Side-chain replacements in a minibinder against a Kangiella AMP-binding enzyme family protein

The target was an AMP-binding enzyme family protein from Kangiella, possibly a single domain of it. The site comprised a helix, a neighbouring strand and the surrounding loops, which together presented hydrophobic side chains and exposed backbone.

Target sequence: MTFPDVLNKLQTDDATMVELDIDPRLQAFEGHFDSFPIVPGVIQIQWALHFFQQIFHSESSAIAWRINKVTALKFQHVIAPHSKVNLHLSFDEAKCCLTFKFNNDEHTYSSGKLFLEKS

Starting 65-residue binder: QDENYLYLRLKKVKEDEKKGVAYVKAYLYQVNGDEVSPYEVEIEVPLYLLEIYKKRFNGEYYLNQ

Modelled complex:
Amino acid sequence: MTFPDVLNKLQTDDATMVELDIDPRLQAFEGHFDSFPIVPGVIQIQWALHFFQQIFHSESSAIAWRINKVTALKFQHVIAPHSKVNLHLSFDEAKCCLTFKFNNDEHTYSSGKLFLEKS
Amino acid sequence: QDENYLYLRLKKVKEDEKKGVAYVKAYLYQVNGDEVSPYEVEIEVPLYLLEIYKKRFNGEYYLNQ
């Protein structure tokens, strides 16, 4: 299980929220820290890019995106197994900038800005 | 390591004890098959998470990123 299951999806003009089921069988927990499984920060970035590609480019699999620059990156709280976490995505086409945020009612887990380019 | 993945390599840490956070400068490596394209990033983390990152970066960096 490479990516979490989507439990719910809400979409507006240029923004999307997906509710994710953080299953303990996710590959993100393989090689985890001792007795405290957490989702590594870089895996959260990979998930943000993955869902962006699915949501905004589901009709064209030929477009591959790579990260050109990352700014405003924060890892504010650990994501643990058995939690439900909302991923917020918004994309600024003029700047080619993907803004992501992982949160729920209890915590803000992470946020950042990914400046993308077509590879 | 022949798939697309990301990892971090810490370079410098600046702590702000008053705010309870650290500002971590790191290289973000983006592997796309046979290419590695590192970028310098600045990461804000609470101090209690900083030791988790430090332990993993001094010898076995790509397993906890």

All structures and binding changes were computational predictions, not measurements. Each candidate was made from the running best, and its replacements were carried forward only where stated.

The first candidate was P46A+N64K. Binder Pro46, in the third strand, lay against target Gln76, and Asn64, in the second helix, grazed target Pro40. The pair was predicted to make binding far worse. No reliable pose emerged, and neither replacement could be singled out.

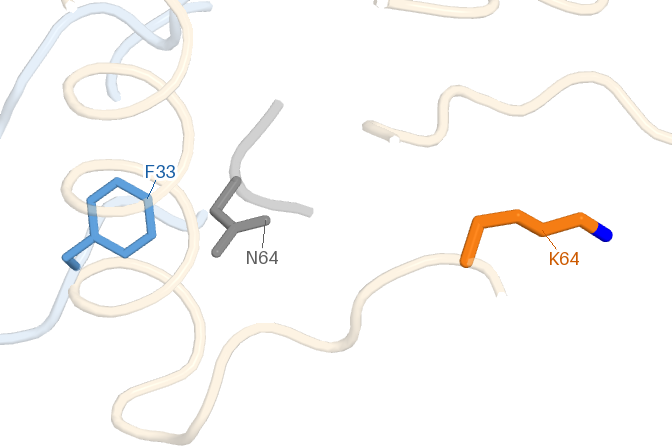
N64K near target Phe33, with the old side chain in gray, the new in orange and the target in blue. In every panel, a dashed line is a polar contact in that particular model; some don't hold up in repeat predictions, and the text doesn't count them.

N64W changed only Asn64, at the fringe of target Pro40. Against the running best, its predicted binding was judged about equivalent. The tryptophan rested on target Gly41 and Phe75, so added contact did not by itself bring an advantage.

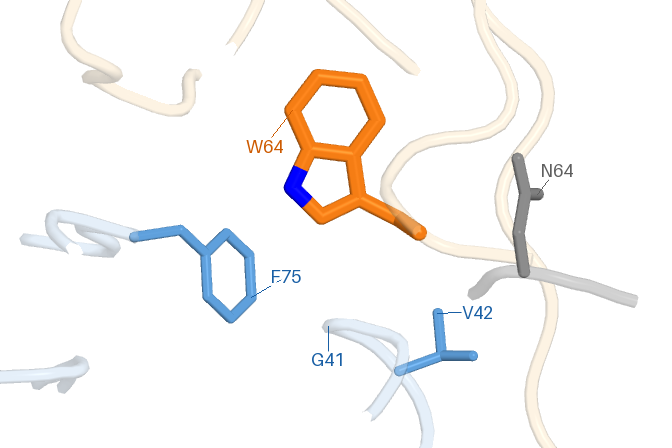
N64W with target Gly41, Val42 and Phe75.

E44K+Y53F altered third-strand Glu44, which paired its backbone with target Leu73 and Phe75 and lay against Lys74, and first-helix Tyr53, which brushed target Gly41 and Phe75. The candidate was expected to fall short of the running best. It could not be placed with confidence. Repulsion between the new lysine and target Lys74 was plausible, although losing the tyrosine hydroxyl may also have mattered.

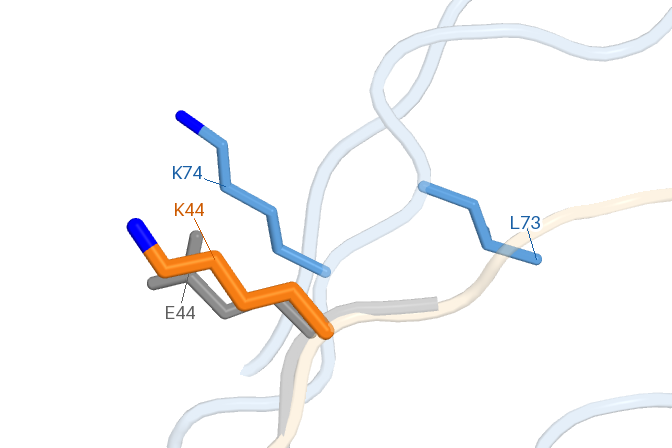
E44K with target Leu73 and Lys74.

Y5F+P46L replaced first-strand Tyr5, in faint contact with target Gln46, and Pro46, on target Gln76. The change weakened modelled binding. The pose was uncertain, leaving no contacts to explain the decline.

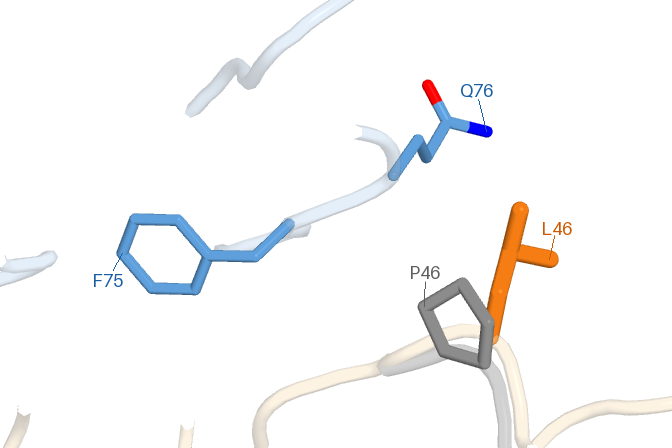
P46L beside target Phe75 and Gln76.

Q30M+V41M involved second-strand Gln30, which touched target Arg66 and Ile67 and hydrogen-bonded to the latter's backbone, and third-strand Val41, which met target Val70. Computed binding was judged far worse, and no dependable complex was obtained. Methionine cannot reproduce the amide's hydrogen bonding and favors strands less than valine does, so either replacement could have been responsible.

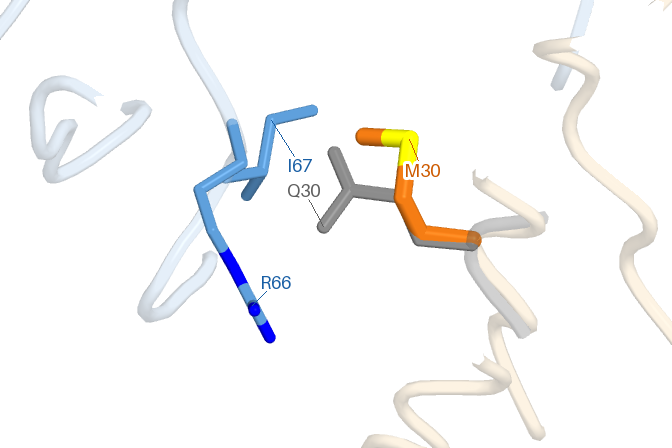
Q30M with target Arg66 and Ile67.

R56D reversed the charge of first-helix Arg56, which had leaned on target Phe33. This candidate was expected to surpass the running best by a wide margin and was carried forward. Asp56 sat against target Pro40 and hydrogen-bonded to the Gly41 backbone. A short carboxylate suits the free backbone NH groups at the start of a helix, which probably outweighed the loss of hydrogen bonds from binder Tyr39 and Tyr48 to target Arg66 and His77, respectively.

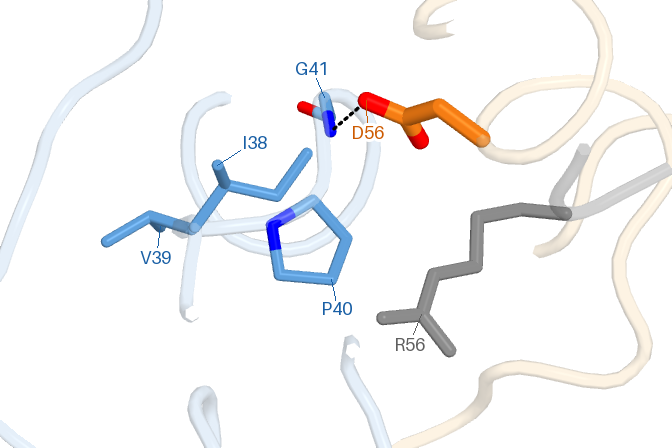
R56D with target Ile38, Val39, Pro40 and Gly41.

I43R replaced third-strand Ile43, which nestled against target Leu73 and Phe75. It made predicted binding far worse. No trustworthy pose remained, probably because this hydrophobic patch could not accommodate a charge.

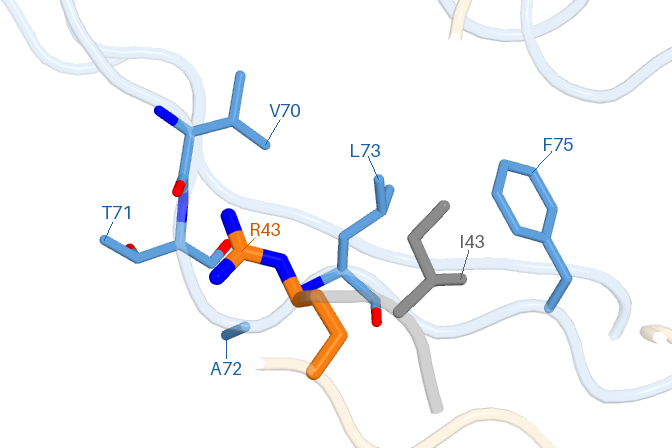
I43R near target Val70, Leu73 and Phe75.

P46E+Y53M changed Pro46, on target Gln76, and Tyr53, which now contacted target Phe75 and hydrogen-bonded to the His77 backbone. Relative to the running best, modelled binding was worse. Glu46 kept the Gln76 contact and paired with the target Phe75 backbone, and binder Leu49 reached target Gln76 and His77, but Met53 made no persistent contact. Loss of the tyrosine's interactions seemed the likelier cause, though the pair did not isolate it.

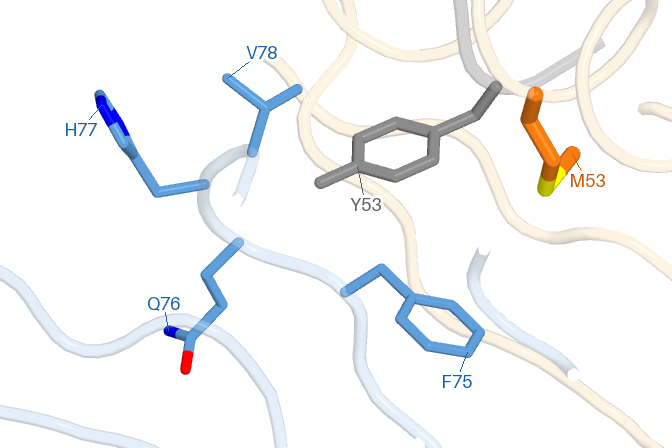
Y53M with target Phe75, Gln76, His77 and Val78.

L6N+P46V replaced the same proline along with first-strand Leu6, which lay among target Val42, Ile45, Gln46 and Ile67. The candidate was expected to bind less well than the running best. Val46 and binder Leu49 made the contacts seen in the Glu46 candidate, whereas Asn6 only skimmed target Val42 and Ile67. A polar amide probably suited this largely nonpolar surface poorly, although a cost of removing the proline could not be excluded.

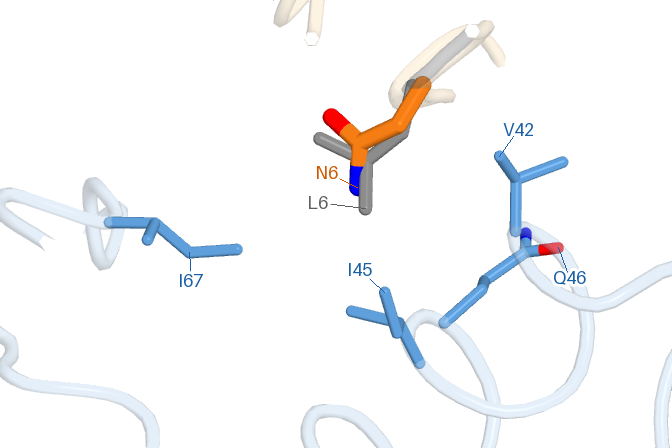
L6N with target Val42, Ile45, Gln46 and Ile67.

L6W enlarged the leucine on that same surface. The replacement lowered predicted binding. Trp6 retained all of the leucine's partners and added target Leu49, so the contacts did not explain the result; the bulky ring may simply have fitted less comfortably.

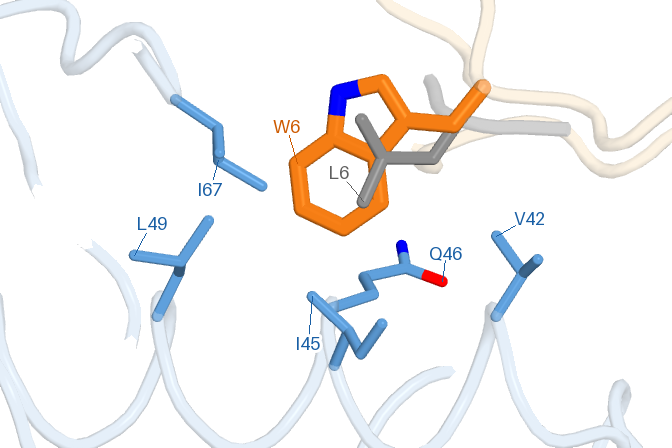
L6W with target Val42, Ile45, Gln46, Leu49 and Ile67.

Y7S+I43E altered first-strand Tyr7, which scarcely reached target Val42, and Ile43, on target Leu73 and Phe75. Its computed binding was judged far worse than that of the running best. The binder had no well-defined placement. Both charges at position 43 had now accompanied large losses, suggesting a need for a hydrophobic side chain, though Y7S may have contributed.

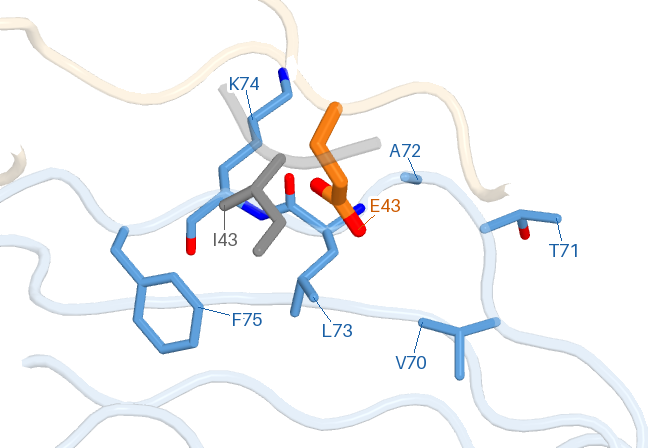
I43E near target Val70, Leu73, Lys74 and Phe75.

N4Y+F57D changed loop residue Asn4, lightly touching target Gln46, and first-helix Phe57, set against target Phe75. The candidate was expected to fall far short of the running best. Its pose was unresolved. Trading an aromatic contact for a carboxylate was a plausible cause, but could not be separated from N4Y.

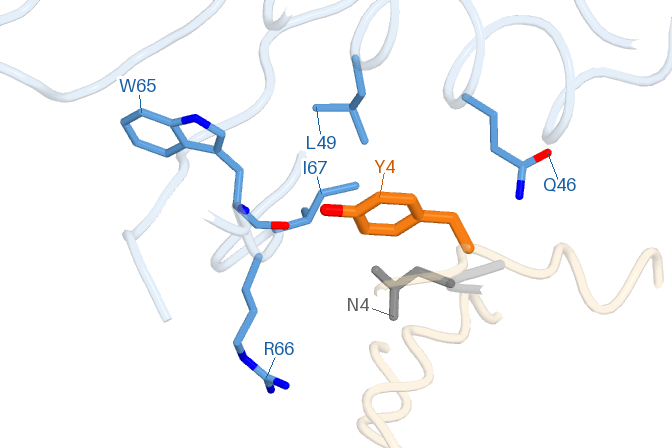
N4Y near target Gln46, Leu49 and Trp65.

Y5R+Y39V replaced Tyr5, at the edge of target Gln46, and third-strand Tyr39, which contacted target Ile67 and Asn68 and hydrogen-bonded to the Ile67 backbone. The pair improved predicted binding, and both replacements were kept. Arg5 had no lasting target contact, Val39 retained Asn68, and binder Leu28 now met target Ile67. A compact, strand-favoring valine may have let the surfaces settle together, but neither replacement was tested alone.

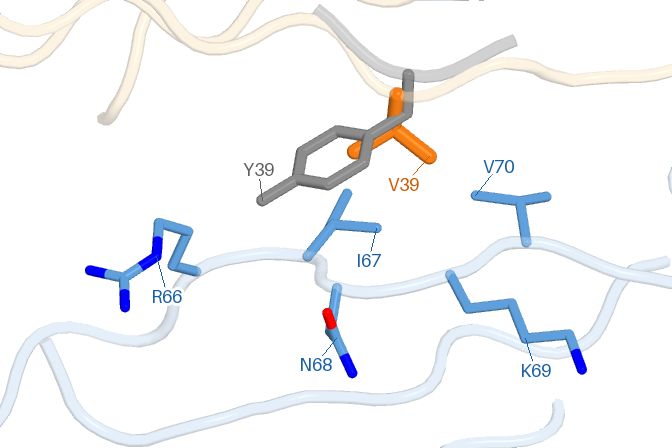
Y39V along target residues Arg66 to Val70.

L8F replaced first-strand Leu8, which rested on target Val42. Modelled binding was judged roughly equivalent, and the running best stood. Phe8 kept the same partner. Binder Leu6 and Leu49 picked up target Val42 and His77, respectively, while Leu28 lost target Ile67, changes that may have cancelled out.

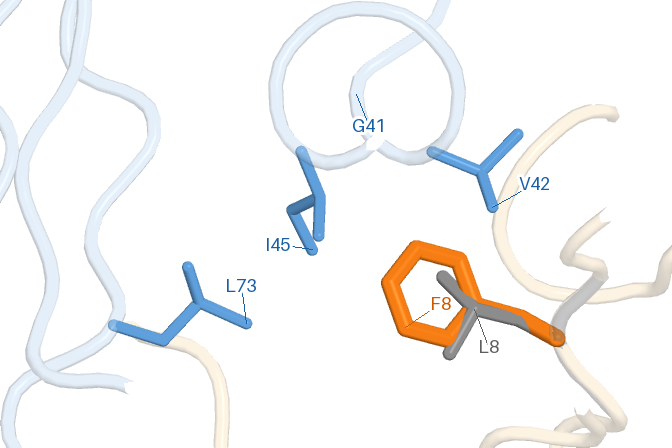
L8F with target Gly41, Val42, Ile45 and Leu73.

D2I+L8F combined that replacement beside target Val42 with one at loop residue Asp2, which had no stable target contact. The candidate was expected to surpass the running best, and both changes were carried forward. Ile2 lay against target Gln53, and Phe8 remained on Val42. Binder Ile52 also reached target Ile38, and Asp56 gained a hydrogen bond to the target Val42 backbone. Because L8F alone had been neutral, the gain probably came from D2I, through added packing or removal of a charge, possibly in concert with Phe8.

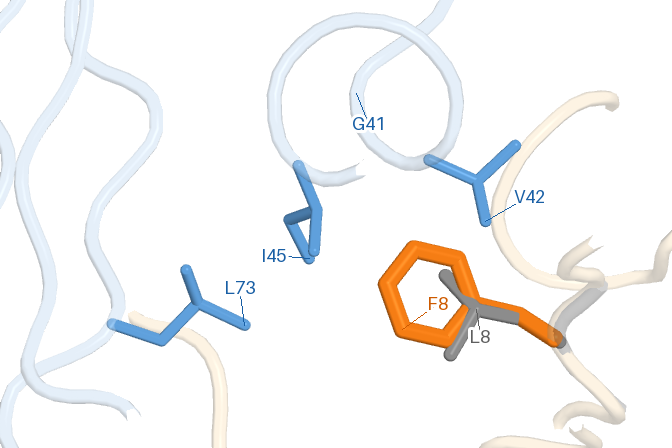
L8F, from the D2I+L8F candidate, with target Gly41, Val42, Ile45 and Leu73.

F8Y added a hydroxyl to the ring lying on target Val42. It made predicted binding worse. Tyr8 kept that contact, so the penalty may have come from placing a polar group in nonpolar surroundings.

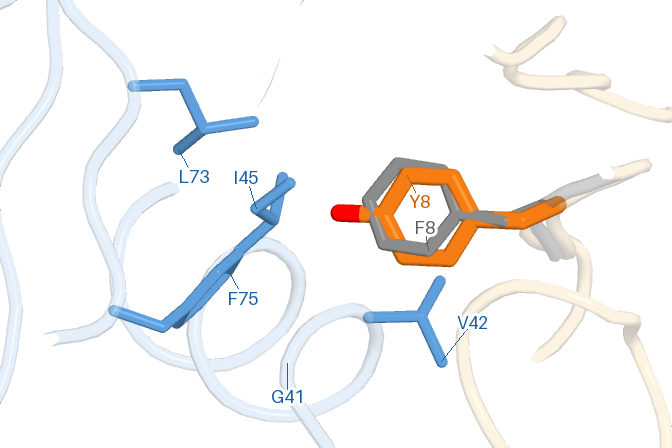
F8Y with target Val42, Ile45, Leu73 and Phe75.

Y53S shortened Tyr53, which by then touched target Phe75 and Val78 and hydrogen-bonded to the His77 backbone. Against the running best, computed binding was judged worse. Ser53 held no consistent contact, and the binder shifted. Its Phe8 gained target Ile45 and its Tyr48 hydrogen-bonded to target Gln76 and His77, but its Leu49, Ile52 and Asp56 lost their packing against target His77, Ile38 and Pro40, respectively. The tyrosine probably helped seat the first helix, consistent with the earlier candidate containing Y53M.

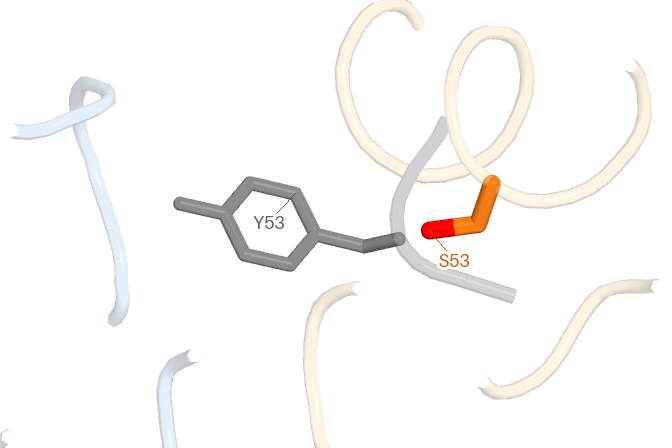
Y53S, with no target residue near enough to be drawn.

The best design overall was D2I+Y5R+L8F+Y39V+R56D. It had a confidently modelled interface and was predicted to bind far better than the start.

Final sequence: QIENRLYFRLKKVKEDEKKGVAYVKAYLYQVNGDEVSPVEVEIEVPLYLLEIYKKDFNGEYYLNQ

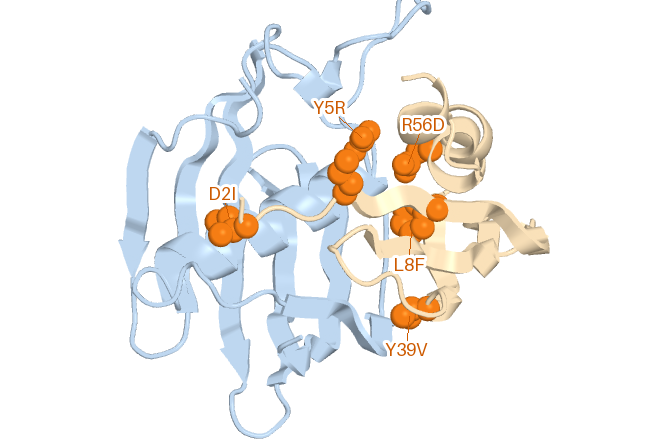
The final complex, with the target in pale blue, the binder in pale orange and side chains that differ from the start as orange spheres.

The predictions favored a binder whose third strand paired with the backbone of target Leu73 and Phe75 through Glu44, with nonpolar Val39, Val41 and Ile43 covering target Asn68, Val70 and the Leu73–Phe75 patch. In the first helix, they favored aspartate at position 56, facing the backbone of target Gly41 and Val42, and aromatic Tyr53 and Phe57 against target Phe75. Along the target helix, they preferred leucine at binder position 6, accepted leucine or phenylalanine at 8, and favored isoleucine at 2 in the presence of Phe8.

The predictions disfavored a charge at binder position 43, tryptophan at 6, tyrosine at 8 and serine at 53. Candidates that lost Gln30, Val41, Glu44, Pro46 or Phe57 also fared worse, but always carried a second replacement, so the case for keeping each of these was less certain.